# Reading a minibinder interface on the Sog CHRD domain

The target is a CHRD domain of Sog, a dorsal-ventral patterning protein from Drosophila melanogaster. The site is a face of beta strands edged by loops, against which a 64-residue minibinder lays two helices.

Target sequence: QTELFSSLLEAPLPDGKTDPQLAGAGGTAIVSTSSGAASSMHLTLVFNGVFGAEEYADAALSVKIELAERKEVIFDEIPRVRKPSAEINVLELSSPISIQNLRLMSRGKLLLTVESKKYPHLRIQGHIVTRAS

Starting binder: MSRRERRPGLTDEEWRELIEAMDDLERRIPDRIARNPGYTEERFRRNMEKLLEAAIDNLRRERR

This is the structural model for those sequences.
Amino acid sequence: QTELFSSLLEAPLPDGKTDPQLAGAGGTAIVSTSSGAASSMHLTLVFNGVFGAEEYADAALSVKIELAERKEVIFDEIPRVRKPSAEINVLELSSPISIQNLRLMSRGKLLLTVESKKYPHLRIQGHIVTRAS
Amino acid sequence: MSRRERRPGLTDEEWRELIEAMDDLERRIPDRIARNPGYTEERFRRNMEKLLEAAIDNLRRERR
């Protein structure tokens, strides 16, 4: 019972202005979910252009999932970070997910954010969507 | 939409869903680049290659 979701992440532009530090920041993600007796998810995200070396240190990033309408955080975890090359970073995490939150994901209600714990304005985000039919 | 060879170790359904998710990202990228040209198509393509590899590895591990 596997479903896949995607997210196209970009730096948020709350005032319509691009932060020069984040010009060119972006990422792409796949979220895979399993449903059954216990629902789980695995996130894979690839990105660049947003964080410096300090943010790739252990435990320096958080991955958040929020209700898009209300900015209410429903998930906040520390990802595993890999660097397969000098310019590419991969985040991975696995976590249980409630059936309620899985339903919200399936309805397109959730926003994925990756941010620096020390400098929260250093962030990228995008809606988690299922494929268009 | 790019076509990709099916990779071993995934079910037909997993592969189909993964390819459709990747194609959806490809459909959305032009508007993203137009809003922020610093995120280039070359950067997107490299990210997509690594995303596909990592997602395949993850799906294989989840079944084992």
């Amino acid at each position: 019972q596997t479903e896949l979701f995607s997210s196209l992440l970009e730096a948020p532009l709350p005032d319509g202005k691009t932060d020069p530090q984040l010009a060119g920041a972006g990422g792409t993600a796949i979220v895979s979910t399993s449903s059954g007796a216990a629902s789980s998810m695995h996130l894979t995200l690839v990105f660049n252009g947003v964080f410096g070396a300090e943010e790739y240190a252990d435990a320096a990033l958080s991955v958040k999932i929020e209700l898009a309408e209300r900015k209410e955080v429903i998930f906040d975890e520390i990802p595993r970070v890999r660097k397969p090359s000098a310019e590419i970073n991969v985040l991975e995490l696995s976590s249980p997910i409630s059936i309620q939150n899985l339903r919200l994901m399936s309805r397109g209600k959730l926003l994925l954010t990756v941010e620096s714990k020390k400098y929260p304005h250093l962030r990228i985000q995008g809606h988690i969507v299922t494929r268009a039919s | 939409m790019s076509r990709r060879e099916r990779r071993p170790g995934l079910t037909d359904e997993e592969w189909r869903e993964l390819i459709e998710a990747m194609d959806d990202l490809e459909r959305r990228i032009p508007d993203r680049i137009a809003r922020n040209p610093g995120y280039t198509e070359e950067r997107f393509r490299r990210n997509m290659e690594k995303l596909l590899e990592a997602a395949i590895d993850n799906l294989r591990r989840e079944r084992r």

All structures and binding effects here are computed predictions, not measurements. Edits are always in the binder, and each mutant is compared with the parent, the best design so far.

## The two helices and the sheet

Binder Arg32 touches target Leu8, salt-bridges Glu10 and hydrogen-bonds to the Ala25 backbone; binder Ala54 grazes target Thr44, Arg82 and Val90. Does R32N/A54D gain or lose affinity?

Result: Predicted affinity falls sharply. Asn32 trades the salt bridge for a hydrogen bond, while Asp54 pairs with target Arg82 but sits near Glu92. Lost attraction and new repulsion may both contribute.

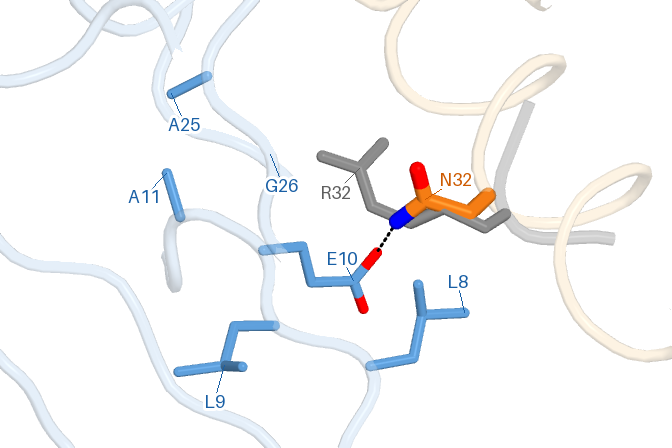
R32N near target Leu8, Glu10 and Ala25, with the old side chain gray, the new orange and target residues blue. Dashes in these pictures mark polar contacts in a single prediction; a bond that most other predictions lack is treated as absent in the text.

Binder Ala55 only just reaches target Ile30 and Thr44. What happens to binding with A55V?

Result: It improves slightly in the prediction, and this mutant becomes the parent. Valine rests against both residues, probably filling space that alanine leaves empty.

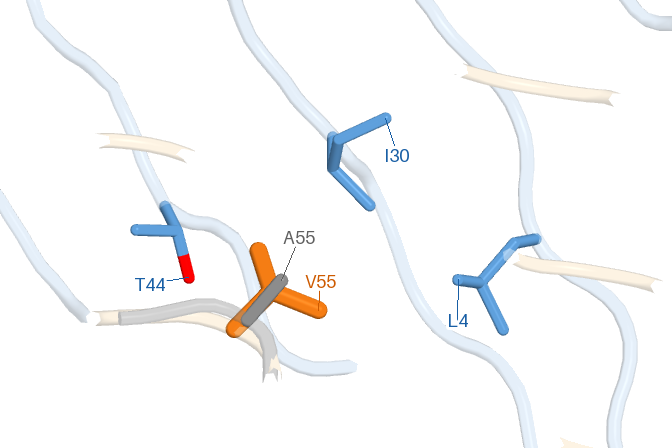
A55V beside target Leu4, Ile30 and Thr44.

Binder Glu14 skims target Thr2, Ala21 skims Leu4 and Ile30, and Ala54 skims Thr44; binder Arg43 hydrogen-bonds to the target's Gly24 backbone. How does E14D/A21D/R43N/A54H look?

Result: Poor; modelled binding deteriorates. Asp21 and His54 add contacts, but Asn43 loses the backbone bond. Placing a carboxylate against hydrophobic target Leu4 and Ile30 is one plausible cost.

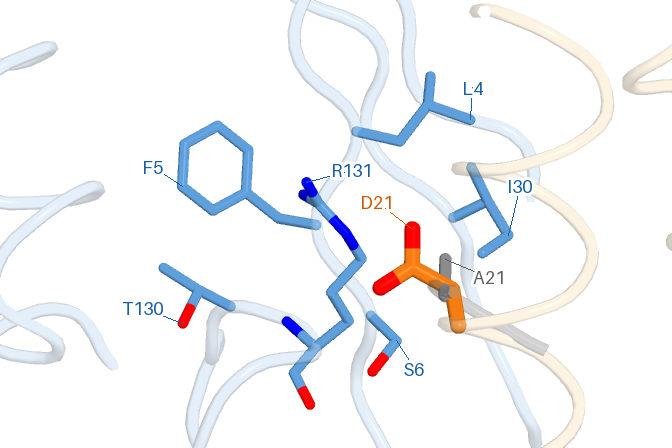
A21D beside target Leu4, Ile30 and Arg131.

Binder Arg43 also leans on target Asn48, and Val55 on Ile30 and Thr44. Does R43E/V55A improve on the parent?

Result: No, predicted binding declines steeply. The pose shifts, Glu43 has no lasting contact, and Ala55 meets target Val46. Since valine's advantage is slight, the charge reversal or the combination seems the likelier cause.

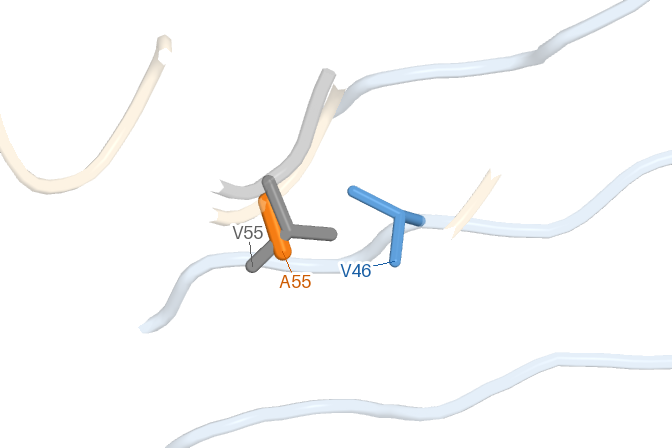
V55A near target Val46, with the old binder laid onto the new pose.

Binder Asn58 hydrogen-bonds to target His42. We need a binder at least as good as the parent: does N58G clear that bar?

Result: No, it is predicted to fall slightly short. Glycine loses the bond and may also loosen the helix.

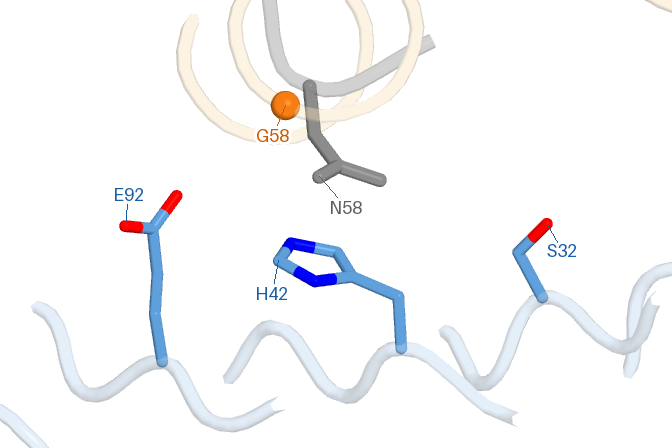
N58G near target Ser32, His42 and Glu92.

Binder Ala54 scarcely reaches target Thr44 and Val90, while Asn58 holds target His42. Does A54L/N58E gain or lose affinity?

Result: It gains predicted affinity, and both edits carry forward. Leu54 settles on Thr44 and Val90, Glu58 touches His42 without the hydrogen bond, and binder Arg46 gains a salt bridge to target Glu87. Fuller hydrophobic packing is a likely contributor, though neither edit is tested alone.

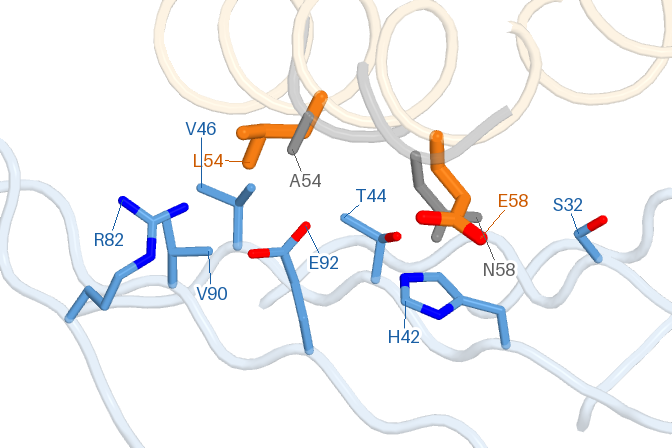
A54L/N58E beside target His42, Thr44 and Val90.

## Around the first helix

Binder Arg32 pairs with target Glu10, and Arg43 bonds to target Gly24. What happens if we go with R32M/R43K?

Result: Little; computed binding is roughly unchanged. Met32 lies along target Leu8, Glu10 and Gly26, and Lys43 still touches Asn48. Neither arginine's polar bonds appear indispensable.

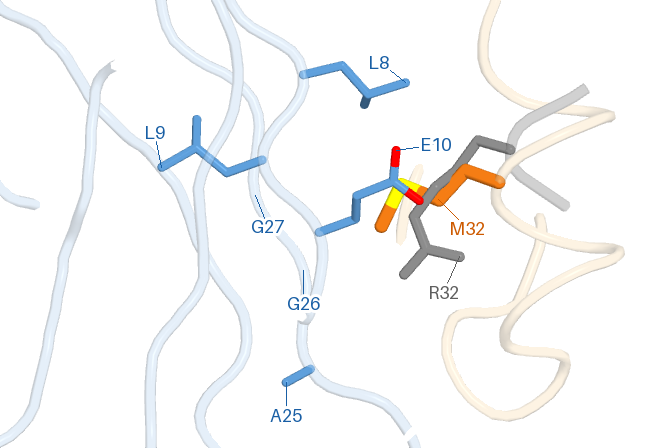
R32M beside target Leu8, Glu10 and Gly26.

Binder Asp23 makes no persistent contact with the target. How does D23E look?

Result: Unremarkable, with predicted binding about the same. Glutamate keeps the charge and likewise stays off the interface.

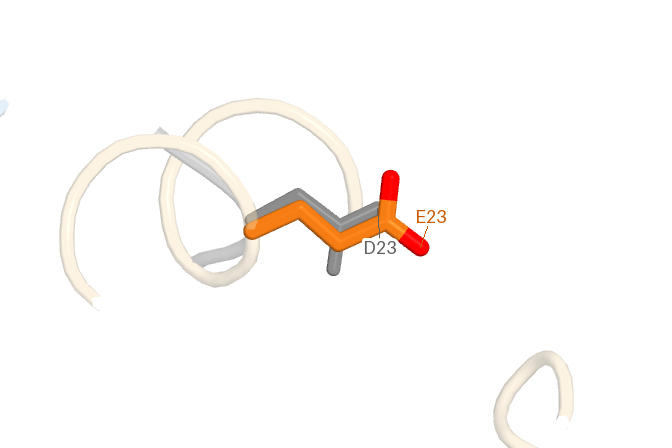
D23E, with no target residue close enough to draw.

Binder Glu13 has no regular partner, Glu17 bonds to the target's Leu4 backbone, Ile29 touches target Leu8, and Arg32 pairs with target Glu10. Does E13R/E17L/I29A/R32M improve on the parent?

Result: Yes, predicted binding improves, and all four edits carry forward. Arg13 touches target Gln1, bonds to the Thr2 backbone and salt-bridges Glu3. Leu17 rests on target Leu4, Ala29 nearly lets go of Leu8, and Met32 covers Leu8 and Glu10. The new hold on the target's first strand may explain the gain, but the edits act together.

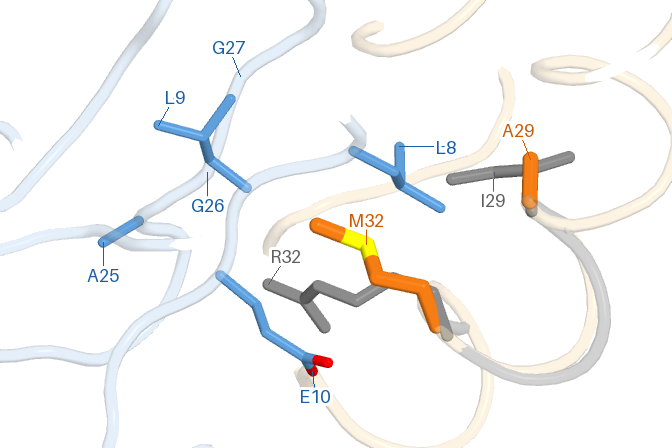
R32M and I29A near target Leu8 and Glu10.

## The second helix and the connecting loop

Binder Glu62 hydrogen-bonds to target Ser32. Is E62H at least as good as the parent?

Result: Yes, it roughly matches it in the prediction, though a tie leaves the parent in place. Histidine finds no stable partner, suggesting that this bond matters little.

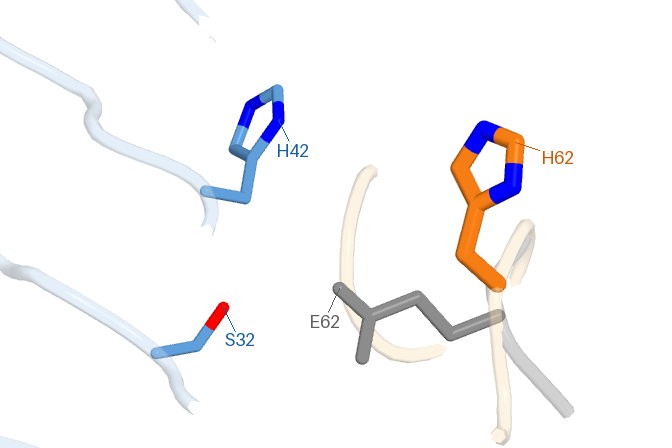
E62H near target Ser32 and His42.

Binder Leu59 sits against target Leu4. Does L59M gain or lose affinity?

Result: Neither; predicted affinity holds about level. Methionine keeps that contact, apparently serving as an equivalent hydrophobic group.

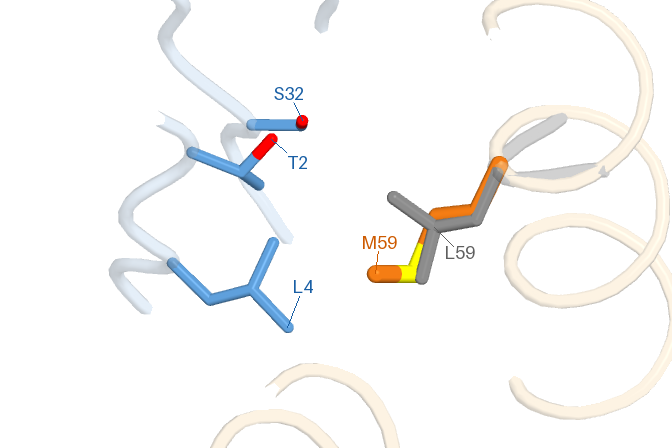
L59M near target Thr2, Leu4 and Ser32.

Binder Asp24 grazes target Ser6, Asn36 and Arg43 bond to target Glu10 and Gly24 respectively, and Leu54 covers target Thr44 and Val90. What happens with D24Q/N36W/R43L/L54F?

Result: Modelled binding gets weaker. Gln24 bonds to Ser6 as binder Arg28 stops doing so, Trp36 and Leu43 give up hydrogen bonds, and Phe54 leaves Thr44 for target Arg82 and Glu92. Lost polar contacts or an oversized ring could be responsible.

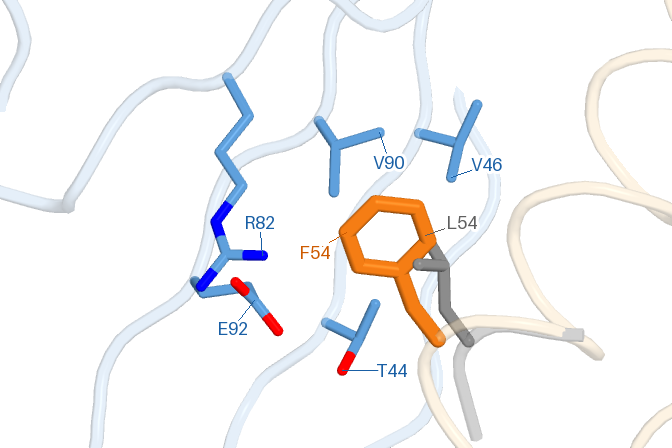
L54F among target Thr44, Arg82, Val90 and Glu92.

Binder Tyr39, in the loop, lies over target Gly24 and Gly26. How does Y39H look?

Result: Unremarkable; expected binding hardly moves. Histidine covers the same patch and bonds to the Gly24 backbone, while some contacts elsewhere lapse. Either ring seems to suit this glycine-rich surface.

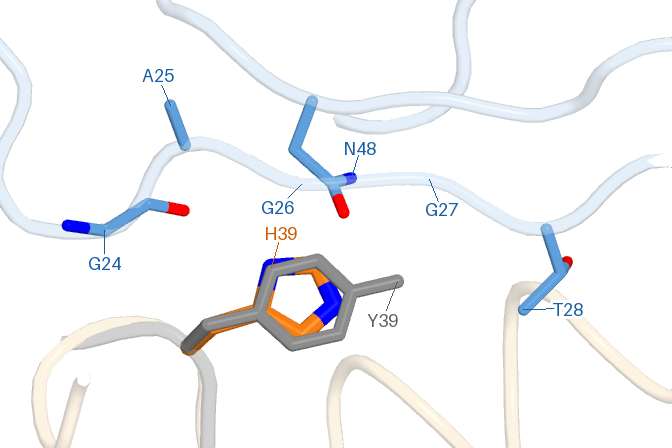
Y39H beside target Gly24, Ala25, Gly26 and Asn48.

Binder Ala29 skims target Leu8, while binder Met48, Val55 and Glu58 touch target Thr28, Ile30 and His42 respectively. Does A29V/M48L/V55S/E58Y improve binding?

Result: No, predicted binding is on a par. Val29 engages Leu8 and Tyr58 adds target Ser32, whereas Leu48 and Ser55 pull back from the sheet. Gains and losses may cancel.

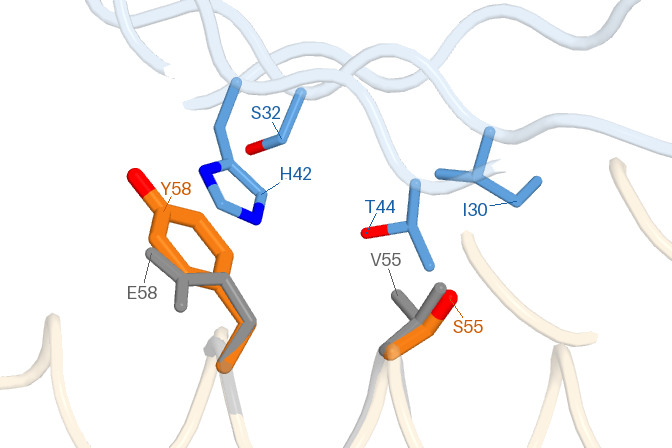
E58Y and V55S near target Ile30, Ser32, His42 and Thr44.

## The target's termini and the rim of the sheet

Binder Leu17 rests on target Leu4. Does L17Y clear the bar set by the parent?

Result: Yes, it is predicted to roughly match it. Tyrosine also reaches target Glu3 and Arg131, but binder Arg13 loses its hold on the first strand, perhaps an even exchange.

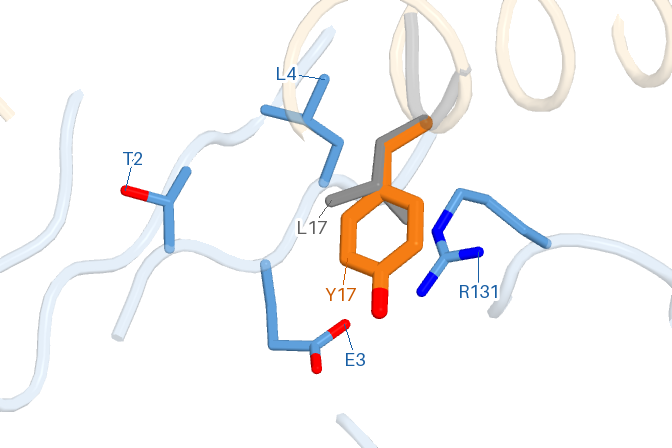
L17Y beside target Glu3, Leu4 and Arg131.

Binder Glu58 lies against target His42. Does E58Y alone gain or lose affinity?

Result: Neither; computed affinity is essentially unchanged. Tyrosine keeps the contact, so a negative charge seems unnecessary here.

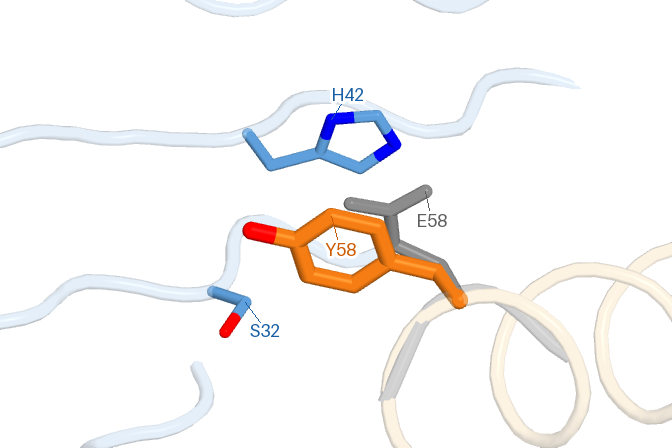
E58Y near target Ser32 and His42.

Binder Ala21 brushes target Ser6 and Ile30; binder Asn47 touches target Val46 and hydrogen-bonds to Asn48. What happens with A21Y/N47V?

Result: Predicted binding weakens. Tyr21 makes extensive contacts, including bonds to target Leu4, Thr130 and Arg131, but binder Leu18 loses Leu4 and binder Arg28 its bond to Ser6. Val47 cannot keep the Asn48 bond. Crowding, that lost bond or both may outweigh the additions.

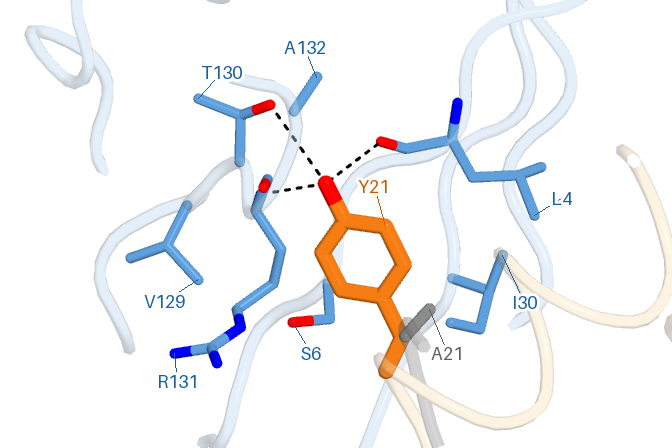
A21Y among target Leu4, Ser6, Ile30, Thr130 and Arg131.

Binder Arg13 engages target Gln1, Thr2 and Glu3. How does R13N look?

Result: Very poor; predicted binding deteriorates greatly. The mutant cannot be placed reliably on the target, so its contacts are unknown. Short, neutral asparagine presumably lacks the reach and charge to hold this strand.

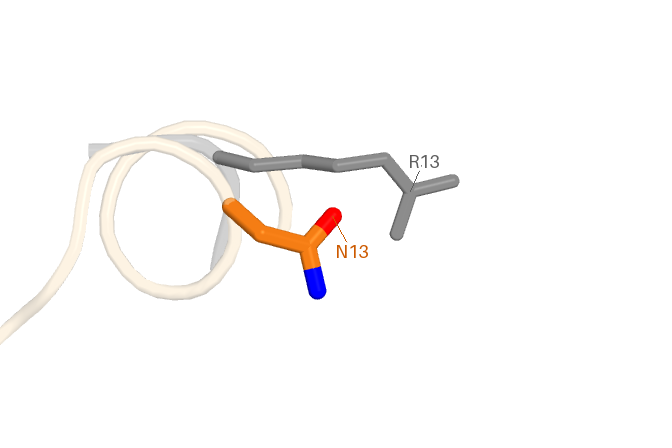
R13N, with the old binder laid onto the new pose and no target residue close enough to draw.

Binder Arg43, Met48 and Glu58 meet target Gly24, Thr28 and His42 respectively, and binder Lys50 lies on target Val46 and Ile88. Does R43I/M48L/K50I/E58Y improve on the parent?

Result: No, modelled binding is comparable. Ile43 and Leu48 make only faint contact, while Tyr58 adds target Ser32. Ile50 keeps lysine's partners, suggesting that hydrocarbon matters more than charge there.

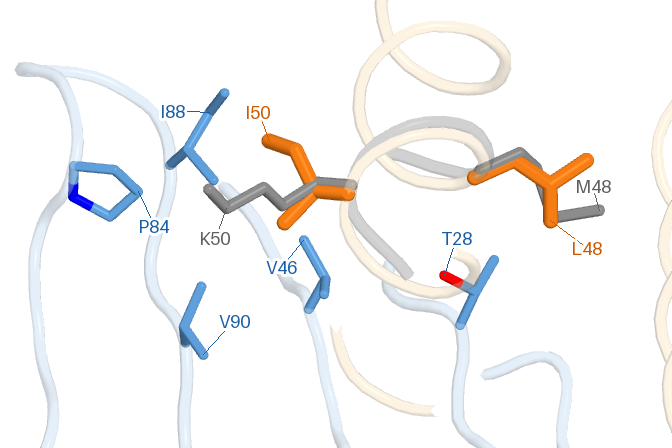
K50I and M48L near target Thr28, Val46 and Ile88.

## The whole interface

The best design carries E13R/E17L/I29A/R32M/A54L/A55V/N58E. It has a confidently modelled interface and is predicted to bind far better than the start.

Final binder: MSRRERRPGLTDREWRLLIEAMDDLERRAPDMIARNPGYTEERFRRNMEKLLELVIDELRRERR

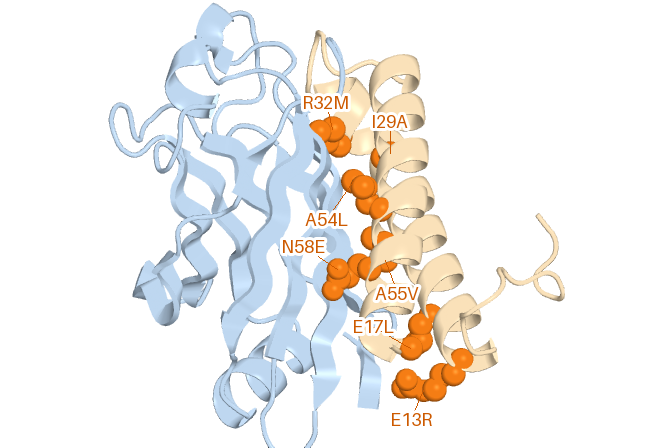
The final complex, with the target pale blue, the binder pale orange and side chains that differ from the start as orange spheres.

The predictions favor a hydrophobic middle: binder Leu51, Leu54 and Val55 over the patch formed by target Ile30, Thr44, Val46 and Val90, with binder Leu17, Leu18 and Leu59 around target Leu4. At the rim they favor long side chains, above all binder Arg13 beside target Glu3, and methionine or arginine at binder position 32 over target Leu8. Binder Arg28, Arg35 and Asn47 supply polar links to target Ser6, Glu10 and Asn48, though none is tested alone. Binder positions 23, 39, 59 and 62 tolerate the replacements tried, and 17 and 58 accept tyrosine.

The predictions disfavor asparagine at binder position 13 strongly and glycine at 58 slightly. With less certainty, because these edits come in groups, they also disfavor acidic residues at 21, 43 and 54 and rings at 21 and 54. Side chains that fit the available space appear to serve this target better than those that simply touch more of it.